The target is a Halobacteriales protein of the polyketide cyclase / dehydrase and lipid transport family.

Target sequence: MRTVEVSRFVAAPPAAVGNAVTAESLVAFEGTFSVRDVEEREGEWLVAASARGLDASFRVTETDAGWRVEQAGGAGPFETLTTEVSWRAENEGARVTATSTVSLGLPIAAVTDRIAAWKRRGELERFLDALADAV

The starting binder, a 66-residue minibinder: DKDIEILAFLLEDFDPDTDKELYDDIIKVIQYFIDKIEKSPKLMKKYRKELKILIAMRKKLIEKNQ

Predicted structure:
């Protein structure tokens, strides 16, 4: 199991960041999965997505500091995937932080989880870049 | 079963120029899965696309590791 964290300054107030971060954008902005459907139910959103023949479902919930995204159990390429996105005011904009914990459940986990962590870092960087462009 | 699909998914857009420390380890993992697929005609037919991805990435990593 590996944890990756990235952060970026975004030249927009925290309220604008909050408007741009949605259950759909949390998945779509990473640039890996295309969102097919978003269903809201009792305190959470279920996001159905696909990439290059792989299907995944993500459970998205609001937190005090932002959002939490989890791959739904058995519904995607990871054994576990949890991402938390938060932001706070910084200067005249916002500091946005994304943290992801990942496990593949594959053989040679010391290496395969590092590959996953590398991929997650790139996906979180793309998310932050897309968020910065959307505000 | 899904192990092969998951690894090919992860490696399809892996940038080998980004993390040279992982090259030898990634090559070993790739070779492990190539060997697994090639030992089974059933897996060869089922995972032909994934096998091509694995072989292509292995070649790239070996070339850049030199």
């Amino acid at each position: 199991m590996r944890t990756v964290e990235v952060s970026r300054f975004v030249a927009a107030p925290p309220a604008a960041v909050g408007n741009a971060v949605t259950a759909e954008s949390l998945v779509a902005f990473e640039g890996t999965f295309s969102v097919r459907d978003v269903e809201e139910r009792e305190g959470e959103w279920l996001v159905a997505a696909s990439a290059r023949g792989l299907d995944a479902s993500f459970r998205v919930t609001e937190t005090d500091a932002g959002w939490r995204v989890e791959q739904a159990g058995g519904a995607g390429p990871f054994e576990t995937l949890t991402t938390e996105v938060s932001w706070r005011a910084e200067n005249e904009g916002a500091r946005v932080t994304a943290t992801s914990t990942v496990s593949l459940g594959l053989p040679i986990a010391a290496v395969t989880d590092r590959i996953a962590a590398w991929k997650r870092r790139g996906e979180l960087e793309r998310f932050l870049d897309a968020l910065a462009d959307a505000v | 079963d899904k192990d092969i699909e998951i690894l090919a998914f992860l490696l399809e857009d892996f940038d080998p120029d980004t993390d040279k420390e992982l090259y030898d380890d990634i090559i070993k993992v790739i070779q492990y899965f190539i060997d697994k697929i090639e030992k089974s005609p059933k897996l060869m037919k089922k995972y032909r696309k994934e096998l091509k991805i694995l072989i292509a990435m292995r070649k790239k990593l070996i070339e850049k590791n030199q």

The site combines a target helix bearing Val111, Arg114, Ile115, Trp118 and Lys119, the hydrophobic loop before it (Leu104 to Ile108), and a patch including Thr32, Phe33, Arg52, Leu54 and Pro77. The binder meets it with two helices and their connecting loop. All structures and binding outcomes here are computed predictions, not measurements. Each round is compared with the baseline, the best design so far, and its substitutions carry forward only if they improve on it.

Round 1 makes D25I in the binder's second helix, and computed binding goes down. Asp25 rests against target Val111, so a hydrophobic replacement might seem suitable, yet with isoleucine the binder cannot be placed reliably. The acid may matter because the target's positively charged Arg114 is nearby.

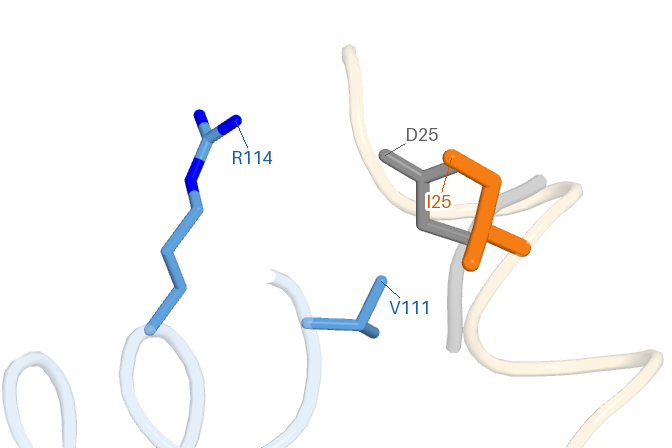
D25I with target Val111 and Arg114, the old side chain in gray, the new in orange and target residues in blue. Dashes in these pictures mark polar contacts in a single prediction; some don't hold up in repeat predictions, and the text doesn't count them.

Round 2 pairs E12S in the first helix with D15E in the loop, leaving the modelled interface about as good as before. Ser12 still touches target Arg52 but lacks the salt bridge of Glu12, while Glu15 loses the contact Asp15 makes with target Trp118. Neither interaction appears essential.

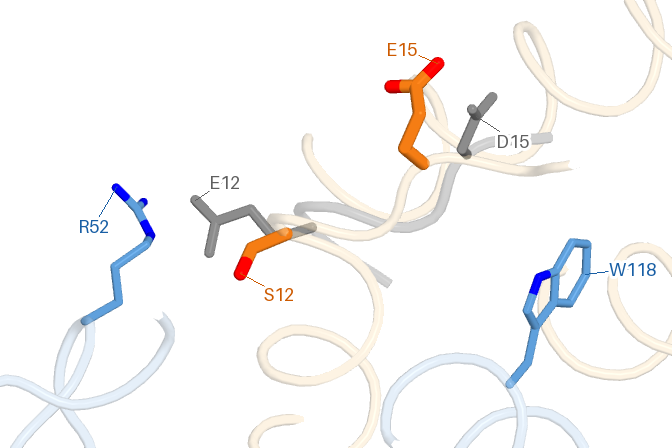
E12S and D15E with target Arg52 and Trp118.

In round 3, E5L in the first helix makes no real difference to computed binding. Glutamate and leucine alike only graze target Leu54, so the added hydrophobic surface probably stays too exposed to help.

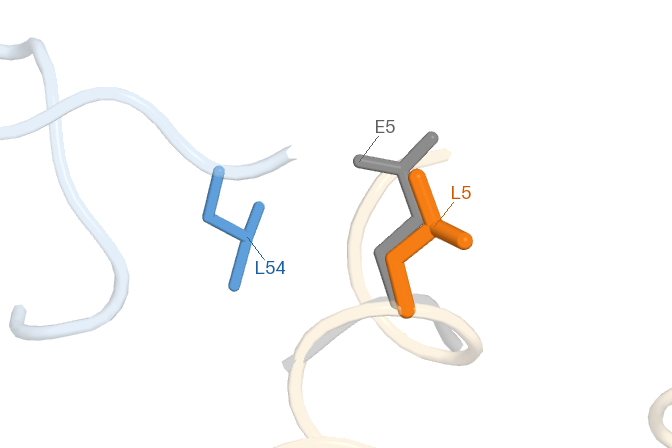
E5L with target Leu54.

Round 4 combines D15G and F33Y, and the calculation is indifferent. Glycine retains only a trace of the binder loop's contact with target Trp118 at this position, and in the second helix Tyr33 sits more loosely against target Pro107 than Phe33 does. Both positions seem peripheral.

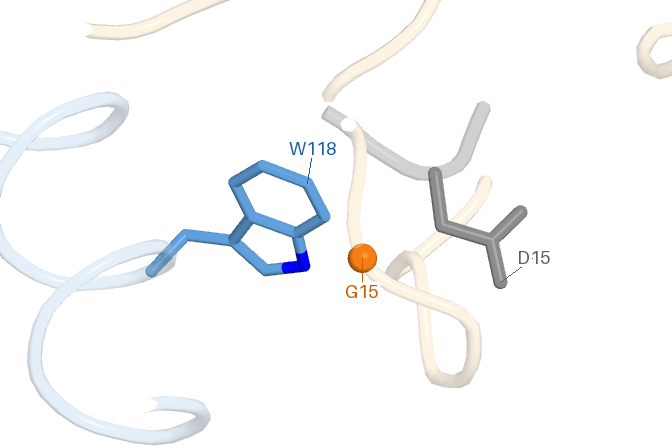
D15G with target Trp118.

F9S and V29E, in round 5, are disfavored by the calculation. In the baseline, binder Phe9 nestles among target Thr32, Phe33, Leu54, Pro77 and Lys119, while binder Val29 meets target Ile108, Val111 and Thr112. The variant has no dependable bound arrangement. Removing the ring or pushing a charge against nonpolar residues could each be responsible.

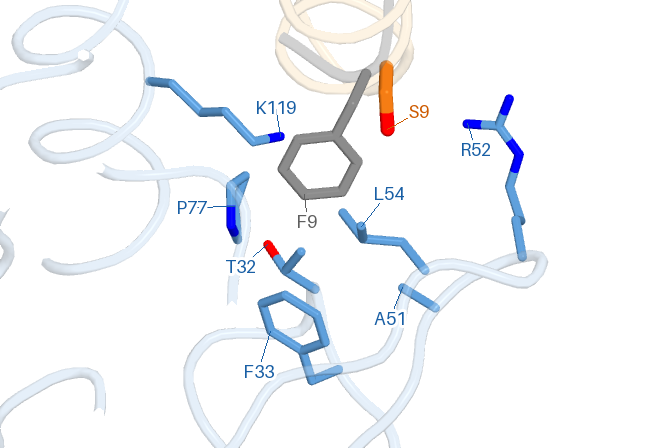
F9S with target Thr32, Phe33, Leu54, Pro77 and Lys119.

Round 6 tries D25V, and the modelled interface deteriorates. Where binder Asp25 lies against target Val111, valine leaves the binding geometry uncertain, just as isoleucine does. Both remove the charge, and both branch at the beta carbon, which helices tend to accommodate less well. Either property might contribute.

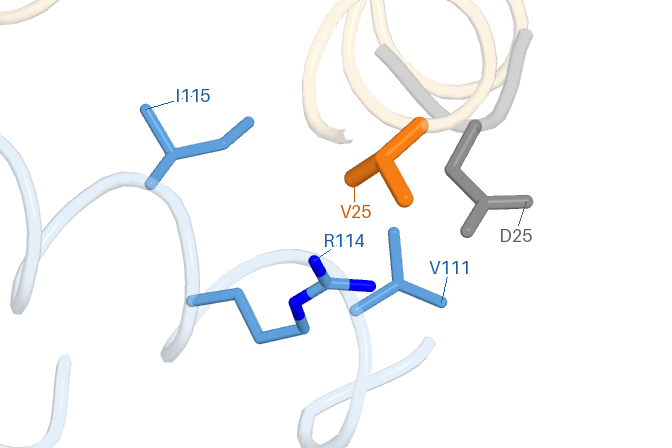
D25V with target Val111, Arg114 and Ile115.

Round 7 places L22I in the binder's loop, and computed binding goes up. Leu22 contacts target Arg114, whereas Ile22 lies against target Ile115 and Trp118. Moving the side chain's branch point appears to give it more hydrophobic partners. Other contacts shift too, with binder Phe9 reaching target Phe78 and binder Leu10 taking over from Leu11 on target Ile115. L22I enters the baseline.

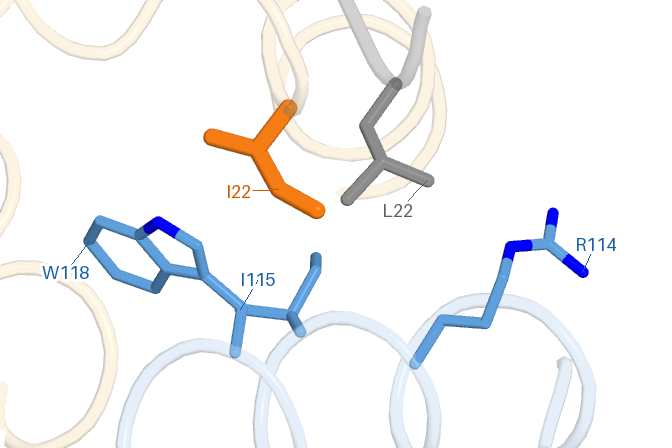
L22I with target Arg114, Ile115 and Trp118.

With E5Q and D13E in round 8, the modelled interface deteriorates. Binder Gln5 remains at the fringe of target Leu54. In the loop, Glu13 keeps the salt bridges that Asp13 makes to target Lys119 and Arg126, stays near the like-charged target Glu123, and adds a hydrogen bond to target Thr32. These contacts do not explain the decline.

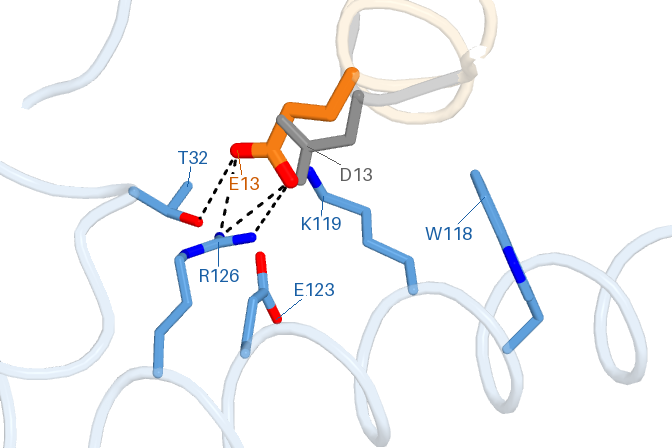
D13E with target Thr32, Lys119, Glu123 and Arg126.

Round 9 introduces F9Y and L10K in the first helix, and computed binding goes down sharply. Binder Phe9 occupies the largely nonpolar patch that now includes target Phe78, and binder Leu10 touches target Leu104, Ile115 and Ala116. No trustworthy placement emerges for the variant. Burying a hydroxyl or a charge without a polar partner is costly, though the effects of these substitutions cannot be separated.

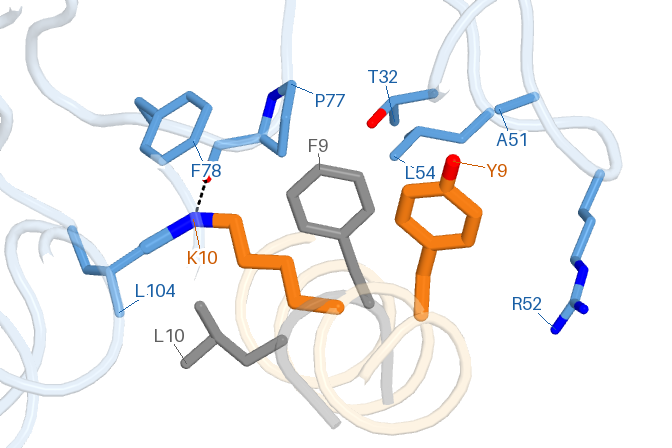
F9Y and L10K with target Thr32, Leu54, Pro77, Phe78 and Leu104.

I22V, in round 10, is strongly disfavored by the calculation. Valine is one carbon shorter than isoleucine, and it keeps target Trp118 but no longer reaches target Ile115. Binder Glu21 and Lys28 also lose their packing against target Trp118 and Val111, respectively. Since leucine also does less well, isoleucine's size and shape together may help position the surrounding residues.

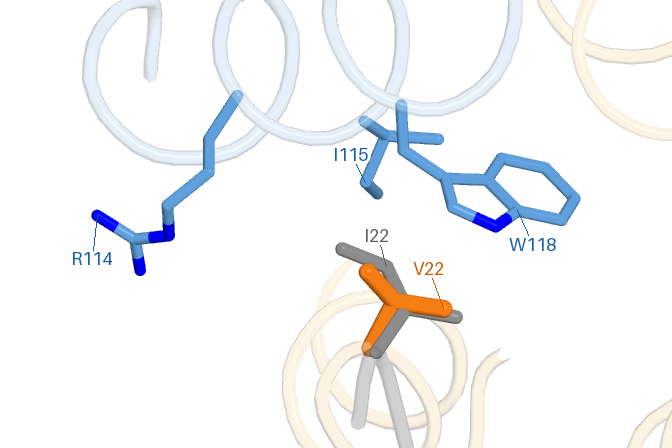
I22V with target Arg114, Ile115 and Trp118.

Round 11 brings E21D and K28Y, and computed binding holds about level. In the loop, the shorter Asp21 gives up both the contact with target Trp118 and a salt bridge to target Arg121. In the second helix, Tyr28 keeps target Val111, adds Ile108 and removes a positive charge from beside target Arg114. A loss and a gain may cancel, or both may be small.

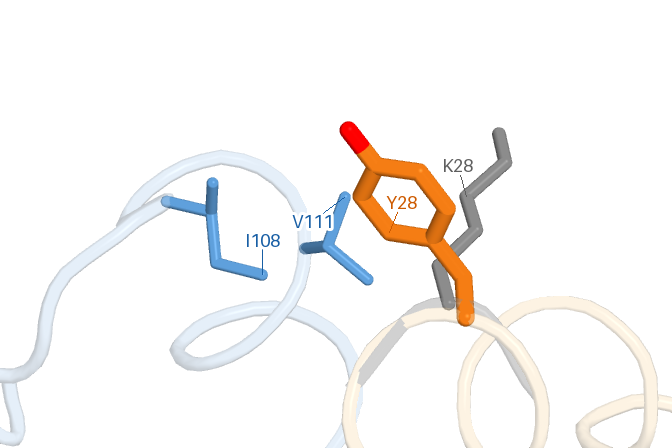
K28Y with target Ile108 and Val111.

In round 12, Y32E makes the modelled interface deteriorate severely. Tyr32, on the binder's second helix, covers Pro107 and Ile108 in the target loop, and with glutamate there the complex cannot be modelled with confidence. Aromatic rings fit well against proline and aliphatic side chains, a role that a carboxylate probably cannot fill.

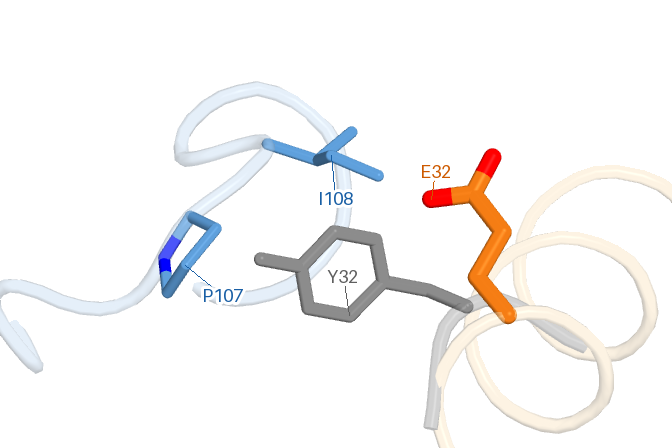
Y32E with target Pro107 and Ile108.

Round 13 alters the loop with D13E and D19F, and computed binding falls a long way. Binder Phe19 extends the Trp118 contact of Asp19 to target Arg114 and Ile115. Binder Glu13 keeps its bridge to target Lys119 but trades Arg126 for Arg52. Meanwhile binder Phe9, Glu21 and Ile22 lose target Phe78, Trp118 and Ile115, respectively. New contacts may be displacing better ones. D13E has now appeared in two disfavored pairs, although never alone.

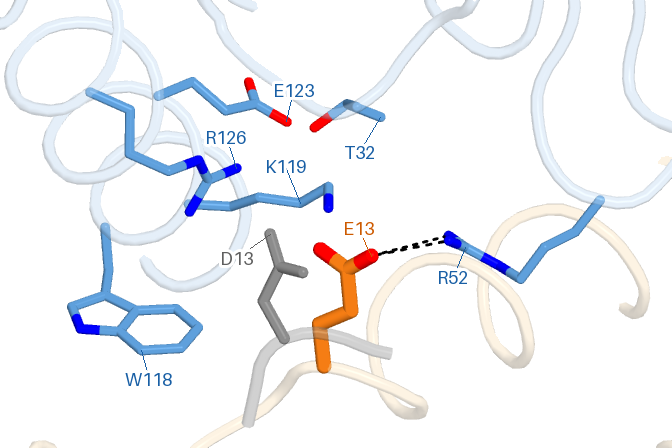
D13E with target Arg52, Lys119, Glu123 and Arg126.

Round 14 makes I26V in the second helix, and the modelled interface improves. Valine touches target Ile115 just as isoleucine does, and binder Ile22 actually loses its contact with that residue. The contacts offer no clear explanation, though a smaller side chain might let the helix settle more comfortably. The result also suggests that the value of Ile22 goes beyond touching Ile115. I26V joins L22I in the baseline.

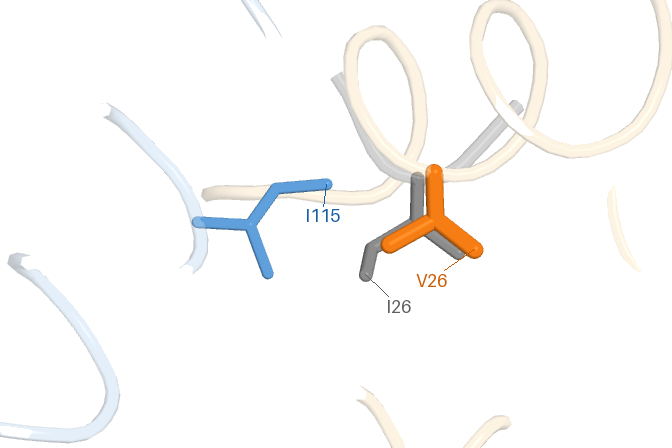
I26V with target Ile115.

The calculation heavily disfavors D25K in round 15. In this baseline, binder Asp25 touches target Val111, Arg114 and Ile115 and forms a salt bridge with the arginine. Lys25 retains only Val111, and binder Asp13 loses its bridge to target Arg126. Repulsion from Arg114 is a plausible cause, and the isoleucine, valine and lysine results together point to a preference for the acid.

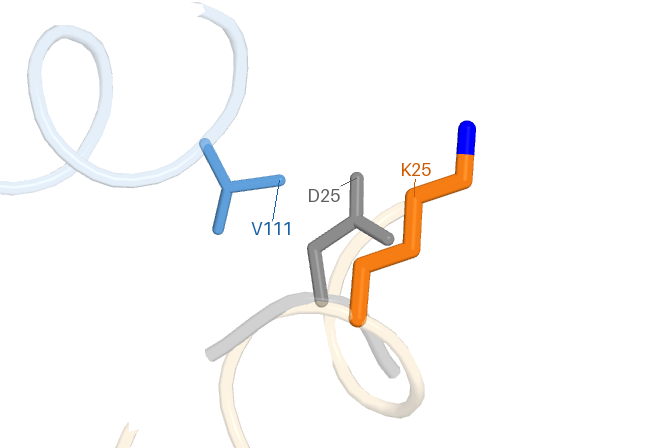
D25K with target Val111, the old binder superimposed on the new pose.

Round 16 tests F33Y alone, and computed binding is essentially unchanged. Binder Phe33 now only brushes target Pro107, and tyrosine makes similarly faint contact with target Leu106 and Pro107. At the rim of the interface, an extra hydroxyl can probably stay in water at little cost.

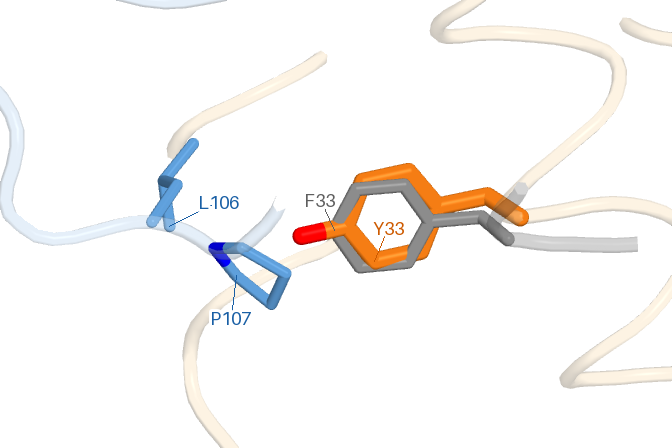
F33Y with target Leu106 and Pro107.

E12Q, in round 17, is neither favored nor disfavored by the calculation. Binder Glu12 leans on target Arg52, while glutamine just skims target Thr32, Arg52 and Lys119. As with the earlier serine, the negative charge at this position looks dispensable.

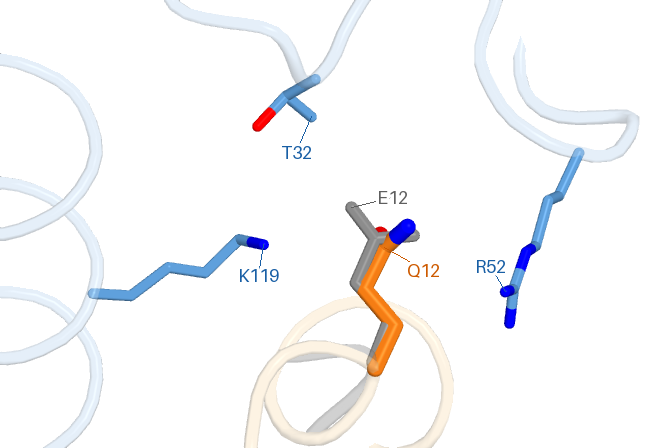
E12Q with target Thr32, Arg52 and Lys119.

Round 18 combines K2R and K28I, and the calculation favors the pair. At the start of the first helix, Lys2 hardly reaches target Gly76, whereas Arg2 hydrogen bonds to its backbone. Binder Ile28 keeps the contact with target Val111, now through a fully nonpolar side chain, and binder Glu21 regains its salt bridge to target Arg121. Either substitution or both could account for the gain, and both are kept.

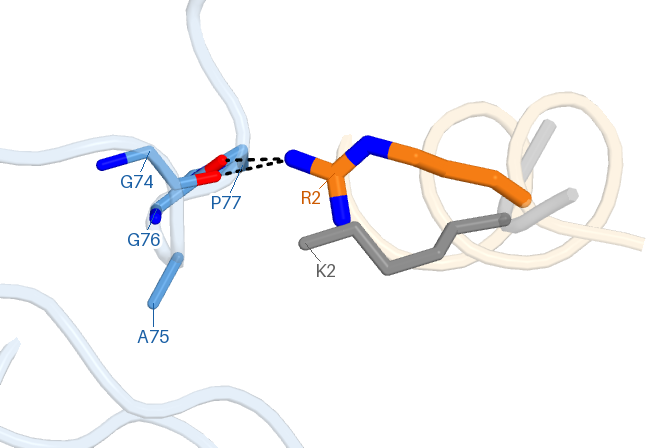
K2R with target Gly74, Ala75, Gly76 and Pro77.

The best design overall carries K2R, L22I, I26V and K28I. Its computed binding is far better than that of the starting binder, and its interface is predicted with confidence.

Final sequence: DRDIEILAFLLEDFDPDTDKEIYDDVIIVIQYFIDKIEKSPKLMKKYRKELKILIAMRKKLIEKNQ

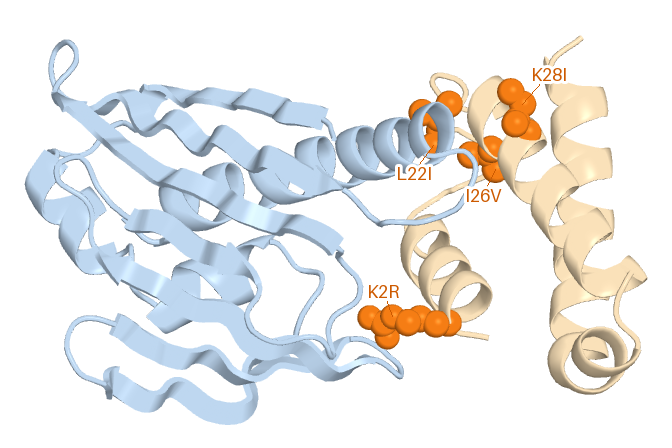
The whole final complex, with the target in pale blue, the binder in pale orange and side chains that differ from the start as orange spheres.

Against this target, the predictions favor a binder with a closely fitted hydrophobic center. On the first helix, that means Phe9 in the patch around target Phe33, Leu54, Pro77 and Phe78, and Leu10 against target Leu104, Ile115 and Ala116. On the second, it means small nonpolar Val26 and Val29 by target Ile115, and aromatic Tyr32 over target Pro107 and Ile108. The evidence for positions 9, 10 and 29 comes from paired substitutions. In the loop, isoleucine at position 22, beside target Trp118, is preferred to both leucine and valine.

Around that center, the predictions favor acids facing the target's basic residues, with binder Asp25 at Arg114 and, less certainly, binder Asp13 at Lys119 and Arg126. Binder Arg2, donating a hydrogen bond to the target backbone, and nonpolar Ile28 are favored as a pair, while binder positions 5, 12, 15 and 33 appear tolerant. The changes to avoid are hydrophobic or positive replacements for Asp25, charged or polar groups in the hydrophobic center, and probably larger side chains at loop positions 13 and 19, even when they make new contacts.